The binder covered a surface on a predicted thioesterase from Pseudonocardiaceae, made up of an exposed β-strand, the helices beside it and the surrounding loops. All structures and effects on binding described here were computed by a prediction model, and none was measured in a laboratory.

Target sequence: MTVVETIEGSGSKLVEDDDCATRWGNEGLHVLSTPSILGSMEKVCVDLMAPKLEPGEMTVGVDVQLAHLAPTPKGDTVTFEVVMRRDGRTIDVEFVATDSRGTVVSKGTHKRAIINKDRFLAKLAAMA

Starting minibinder, 73 residues: MKIRIEEKENEKKVFVGNWVFTFKKRGKNYALTAMQGRDLFNYSDYAFEALKYISKQTGKKYIPFAFPAEEEQ

The predicted pose of the binder on its target:
């Protein structure tokens, strides 16, 4: 039997220029890009997990399954609600993102791993 | 980078690395509607390749979002 801890929380992101499809070459499309949804969801997970980690630990994303269901214009806010289930060094995430009107913008699943930061950075430095 | 495509009437799935990018037809264009994958460290490279491929196939420059690009008349 594995020990599973459930962590629930939320975080919001104001849609700004750098979050929009225009950054990806779609001039005039000031709407939240699908890649930006992934990044914002990861940040919410990172922030929620940080106080629960040991010194020297961090989390990294391993995989994702994400559906982008509705557009969100620049200037609107997207709220990410996550449920994280920690089993040892593995974290399984379910998320739903909604806009200020309650419209579901995105939903999916995500997996994160708890790692040692110094060891991970050393591996990156050795990749040349 | 190797790219594999699965096509249906209104959908194209682009496989790049350990990722699948699902594009659905919205008017004359294809919009990115779903992503699934592993190796998030290299995500940006794989996403860029998938978007470049769809742009080439549709004649549109990079389609990085889930809703119709029909507003591009």
């Amino acid at each position: 039997m594995t020990v599973v801890e459930t962590i629930e929380g939320s975080g919001s992101k104001l849609v700004e220029d750098d979050d929009c499809a225009t950054r990806w070459g779609n001039e005039g499309l000031h709407v939240l890009s699908t890649p930006s949804i992934l990044g914002s969801m990861e940040k919410v997970c990172v922030d929620l997990m940080a106080p629960k980690l040991e010194p020297g630990e961090m989390t990294v994303g391993v995989d994702v399954q994400l559906a982008h269901l509705a557009p969100t214009p620049k200037g609107d806010t997207v709220t990410f609600e996550v449920v994280m289930r920690r089993d040892g060094r593995t974290i399984d995430v379910e998320f739903v993102a909604t806009d200020s009107r309650g419209t579901v913008v995105s939903k999916g699943t995500h997996k994160r791993a708890i790692i040692n930061k110094d060891r991970f950075l050393a591996k990156l430095a050795a990749m040349a | 980078m190797k790219i594999r495509i699965e096509e249906k009437e209104n959908e194209k799935k682009v496989f790049v690395g350990n990722w699948v990018f699902t594009f659905k037809k919205r008017g004359k264009n294809y919009a990115l509607t779903a992503m699934q994958g592993r190796d998030l460290f290299n995500y940006s490279d794989y996403a860029f390749e998938a978007l470049k491929y769809i742009s080439k196939q549709t004649g549109k420059k990079y389609i990085p979002f889930a809703f119709p690009a029909e507003e591009e008349q």

At the start, binder T33, M35, G37 and D39, in and just beyond the fourth strand, formed backbone hydrogen bonds with target H68, L66, V64 and V62, respectively. The binder's first helix lay against target W24, P35 and L38, and a loop near its C-terminus reached target A21, N26 and P71. Each step was made from, and compared with, the best design so far, called the parent.

Step 1 was Q36R, which our computational screen predicted to leave binding about unchanged. The glutamine, on the binder's fourth strand, had rested against target Q65. The arginine variant could not be placed reliably, so its contacts were unknown, and the parent was kept.

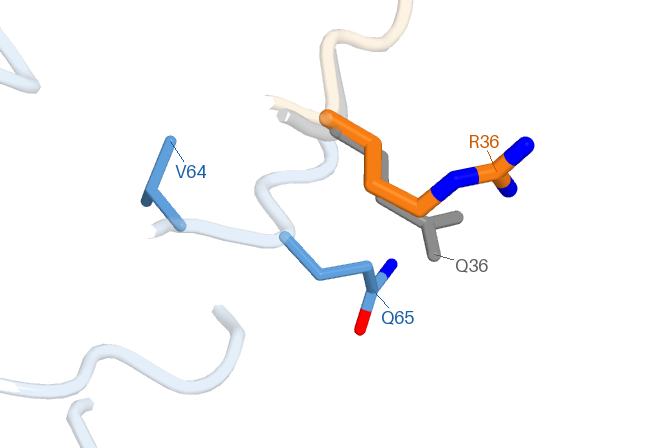
Q36R near target V64 and Q65, with the old side chain in gray, the new one in orange and target residues in blue. These views use one predicted model apiece and draw its polar contacts as dashes; the discussion ignores those that don't recur across predictions.

For step 2, Q36E with F65V, predicted affinity stayed level with the parent. The glutamate lay against target Q65 just as the glutamine had. In the binder's C-terminal loop, the phenylalanine had only grazed target A21, N26, T34 and H68, and the valine grazed A21 and L29. Little packing seemed to be at stake, and neither substitution was retained.

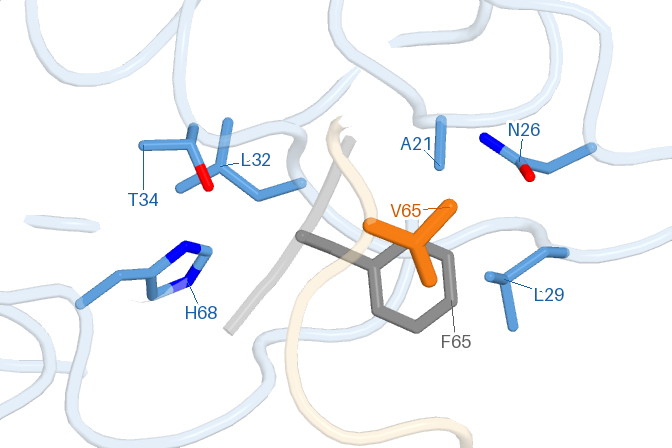
F65V with target A21, N26, L29, L32, T34 and H68.

Carrying A66P in step 3, the binder was predicted to bind better than the parent. The loop alanine had scarcely reached target T34 and H68, whereas the proline settled against target H68, L69 and A70. Nearby, binder F65 gained contact with target V31 and binder P68 with target P71, although binder L40 lost target V62. Proline restricts the backbone and offers a nonpolar ring, so it may have held the loop in a shape that suited this surface. This variant became the parent.

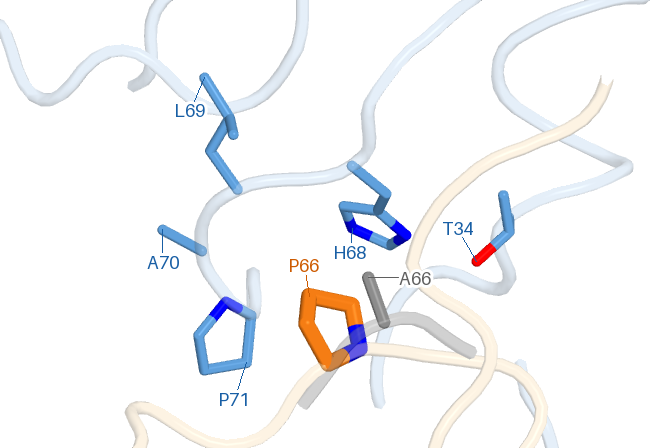
A66P with target T34, H68, L69, A70 and P71.

In step 4, L32Y was predicted to weaken binding greatly. The leucine, on the binder's fourth strand, had packed against target T34, and the tyrosine variant gave no trustworthy arrangement. A rigid aromatic ring may have been too bulky beside the paired strands, though there were no contacts to confirm this. The substitution was dropped.

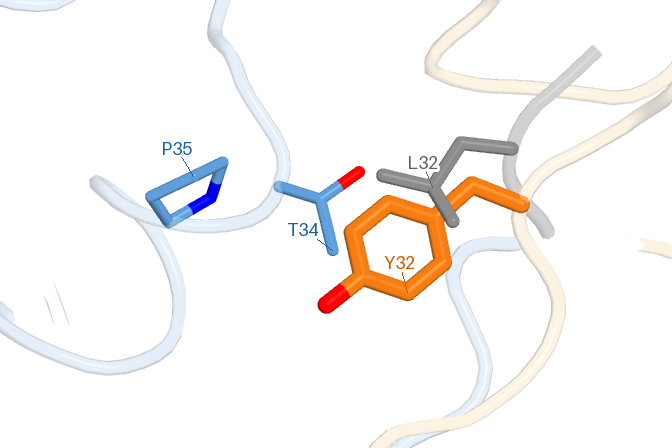
L32Y beside target T34 and P35.

For step 5, M35A with P64D, computed affinity fell. Binder M35 had reached from the fourth strand to target T34, P35, L38 and L66. Binder P64, in the loop, had touched target A21 and hydrogen-bonded through its backbone to target T34. The variant's placement was uncertain. Shortening the methionine would remove nonpolar packing, and replacing the proline could loosen the loop, but the effects could not be separated. Both were discarded.

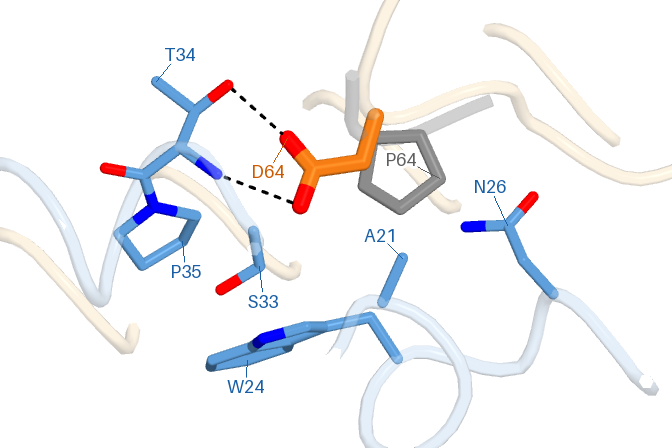
P64D among target A21, W24, N26, S33, T34 and P35.

With A34Y in step 6, the binder was expected to bind much like the parent. The strand alanine had lightly brushed target L66 and A67. The tyrosine packed against both, and binder L40 regained target V62. Added contact alone thus brought no clear benefit, and the alanine stayed.

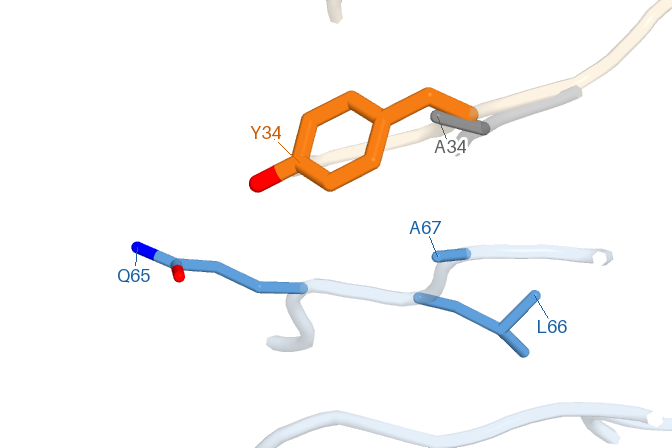
A34Y alongside target Q65, L66 and A67.

In step 7, the screen predicted that I63Y would strengthen binding greatly. The isoleucine, in the binder's C-terminal loop, had made no lasting contact with the target. The tyrosine lay against target L29, while neighbouring binder Y62 lost its contact with target W24. The longer aromatic side chain probably covered a nonpolar patch that isoleucine could not reach. I63Y joined A66P in the parent.

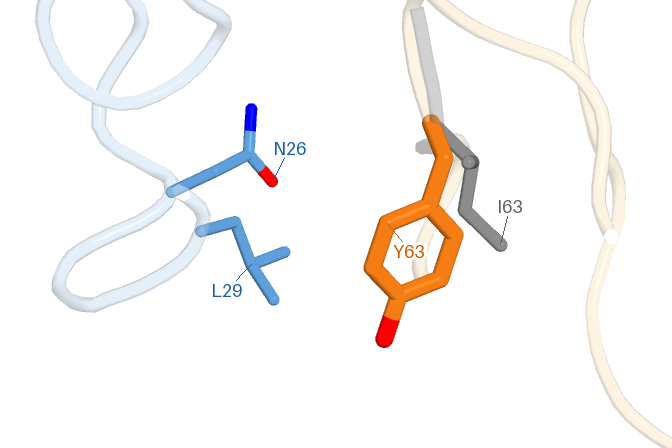
I63Y with target N26 and L29.

For the L51F variant of step 8, predicted affinity fell sharply. Both side chains reached from the binder's first helix to target W24, so the differences lay elsewhere. Binder W19 lost target L38, and binder Y43 lost its hydrogen bond to the backbone of target G39, while binder M35 and L40 picked up target L38 and V62, respectively. The larger ring may have shifted the seating of the helix in this background. The parent was unchanged.

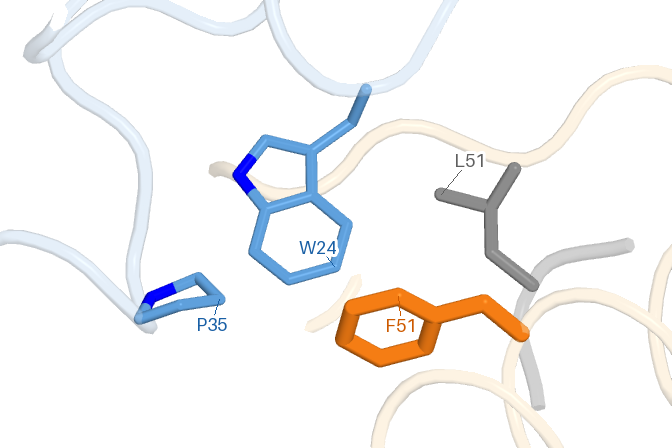
L51F near target W24 and P35.

Carrying S44E in step 9, the binder was modelled as binding like the parent. The serine, also in the first helix, had only skimmed target W24 and P35. The glutamate formed a salt bridge with target R23 and leaned on target W24. Exposed charges give up water to pair, which may have cancelled the gain here. The substitution was not adopted at this step.

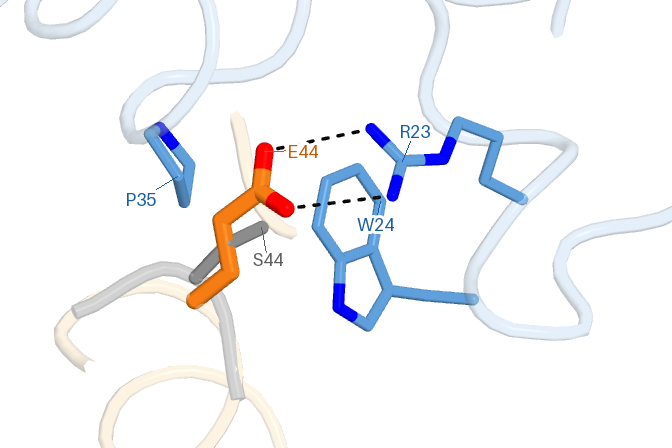
S44E with target R23, W24 and P35.

In step 10, S44E together with L51F was predicted to leave binding about unchanged. The glutamate again paired with target R23, and the phenylalanine touched target W24 as the leucine had. Because L51F alone had done far worse on the same parent, the glutamate appeared to offset its cost, perhaps by holding the helix in place. The pair was not carried forward.

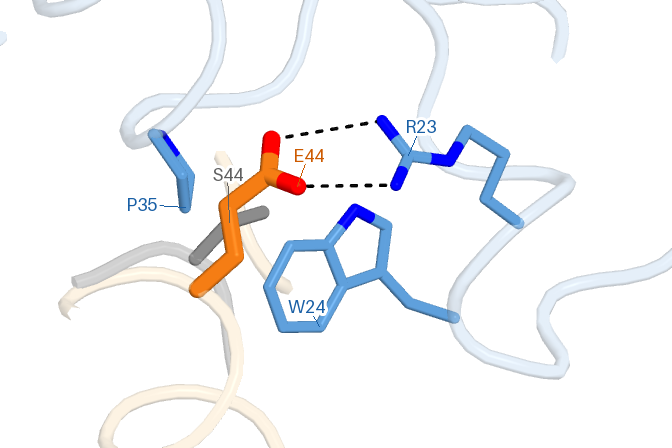
S44E in the double variant, with target R23, W24 and P35.

For step 11, Q36R with P66F, computed affinity dropped steeply. The arginine only grazed target V64 and Q65, giving up the glutamine's packing on the latter. The phenylalanine kept the proline's contacts with target H68, L69 and A70 and added P71, so the loop had not simply lost its partners. Losing proline's rigidity was a plausible cause, since Q36R had been neutral on an earlier parent, but P66F was not tried alone. Neither was kept.

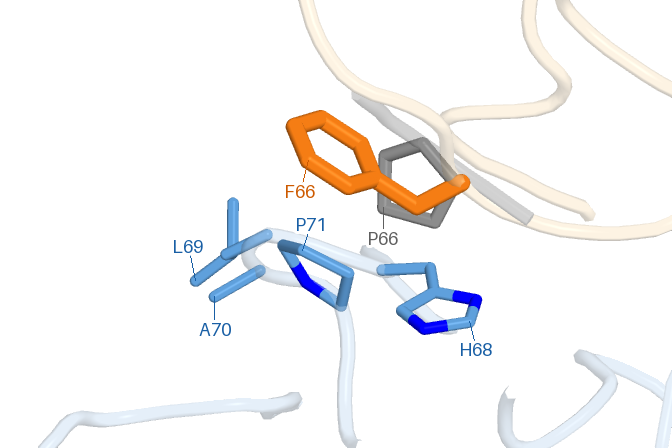
P66F with target H68, L69, A70 and P71.

With L32F and Y63I in step 12, the binder was predicted to bind far worse than the parent. The phenylalanine touched target P35 as well as T34, while the restored isoleucine gave up target L29 and merely brushed N26. Binder M35 lost target P35, and binder P64 lost both target S33 and its hydrogen bond to the backbone of target T34. Undoing step 7 probably hurt, and crowding by the new ring may have added to the cost. Both were rejected.

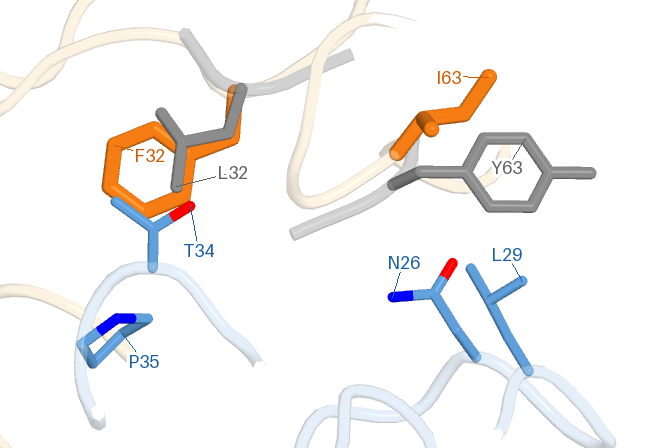
L32F and Y63I with target N26, L29, T34 and P35.

In step 13, A47V was predicted to weaken binding. The alanine, in the binder's first helix, had sat against target W24, whereas the valine met target P35. Binder M35 also lost target L66, and binder P66 lost target L69. A branched side chain may have been too large for this close approach, and valine also suits helices less well. The alanine remained.

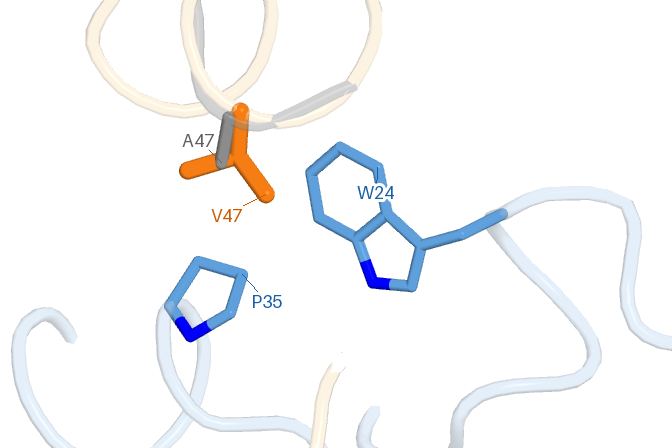
A47V beside target W24 and P35.

For the L40P variant of step 14, modelled affinity fell. The leucine, in the loop after the binder's fourth strand, had covered target G61 and D63, and the proline covered G61 and V62. Binder M35 lost target L66, and binder L51 lost target W24. Proline's constraint may have distorted the backbone where the strand pairing ended, and it was not retained.

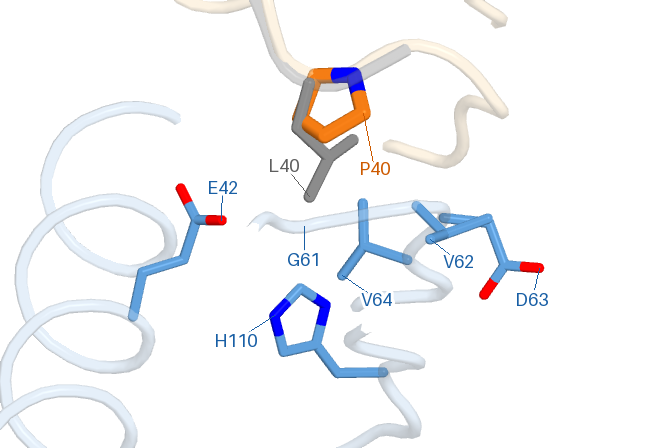
L40P with target E42, G61, V62, D63, V64 and H110.

Carrying L32Q and S44E in step 15, the binder was predicted to bind better than the parent. The glutamine kept the leucine's contact with target T34. The glutamate replaced serine's faint contacts with a salt bridge to target R23 and packing on target W24. Since S44E alone had been level, L32Q made the difference in its presence. A flexible polar side chain may have suited the target threonine, although the contacts did not explain the gain. Both substitutions entered the parent.

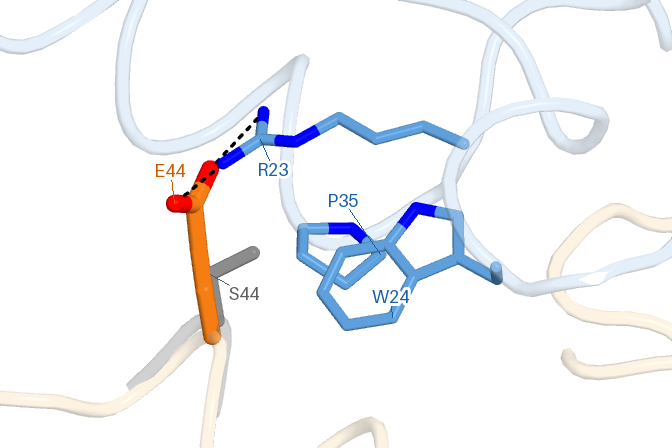
S44E in the variant that included L32Q, with target R23, W24 and P35.

In step 16, the screen predicted that E44A would weaken binding greatly. The alanine hardly reached target R23 and W24, so the salt bridge and packing were gone, and binder A47 also lost target W24. A new hydrogen bond from binder Q32 to target T34 did not compensate. Given the neutral result of step 9, the glutamate's value seemed to depend on the rest of the binder. It was kept.

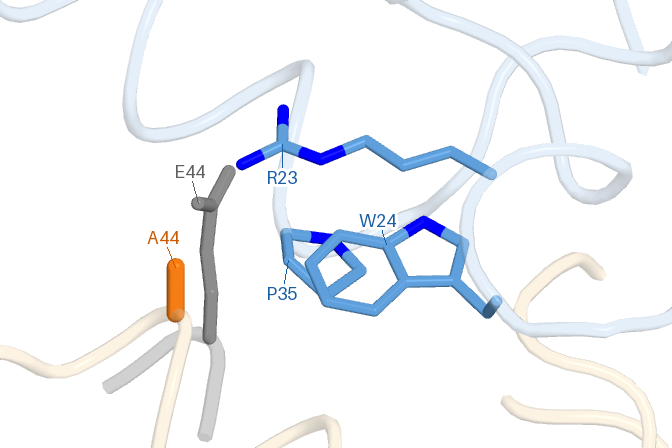
E44A with target R23, W24 and P35.

For the M35I variant of step 17, predicted affinity fell far below the parent's. The isoleucine preserved packing on target T34 and L66 and the backbone hydrogen bond to the latter, but missed target P35. Binder L40 lost target D63, and binder Y43 lost its hydrogen bond to target G39. The shorter, branched side chain apparently could not fill the space as methionine did, and it was discarded.

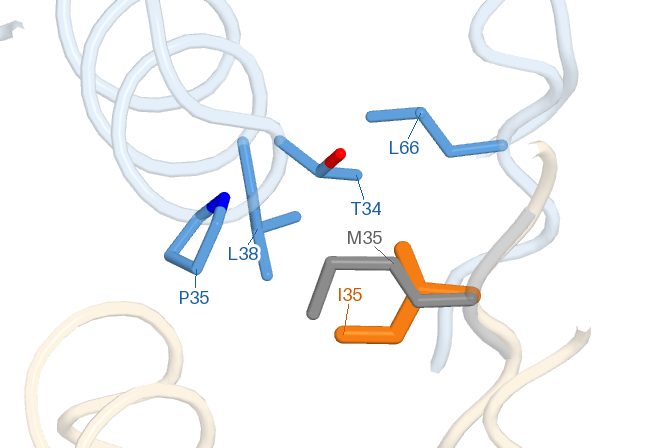
M35I among target T34, P35, L38 and L66.

The best design was that of step 15, carrying L32Q, S44E, I63Y and A66P. It was predicted to bind far better than the starting design, with a confidently modelled interface.

Final sequence: MKIRIEEKENEKKVFVGNWVFTFKKRGKNYAQTAMQGRDLFNYEDYAFEALKYISKQTGKKYYPFPFPAEEEQ

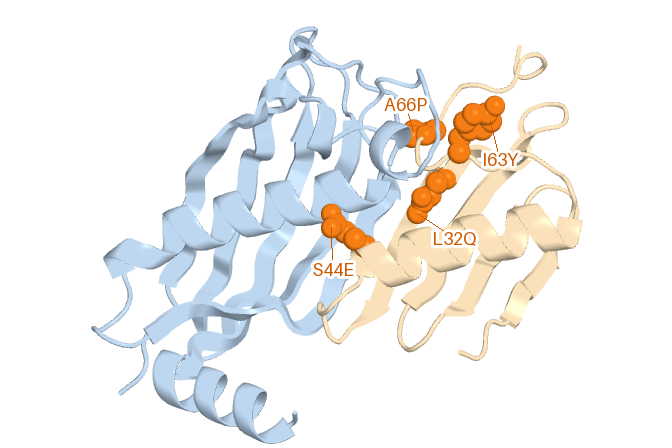
The whole final complex, with the target in pale blue, the binder in pale orange and side chains that differ from the start as orange spheres.

Overall, the predictions favored a binder strand paired with the target backbone from V62 to H68, with a long, flexible methionine at binder position 35 reaching target T34, P35 and L66. In the binder's C-terminal loop, they favored tyrosine at 63 against target L29 and proline at 66 against target H68 to A70. In its helix, they favored a small alanine at 47 and a glutamate at 44 facing target R23 and W24, the latter together with glutamine at strand position 32. Binder positions 34 and 36 offered no gain with the residues tried. The predictions disfavored aromatic bulk at binder position 32, β-branched residues at 35 and 47, proline at 40, and phenylalanine at 51 unless glutamate at 44 accompanied it.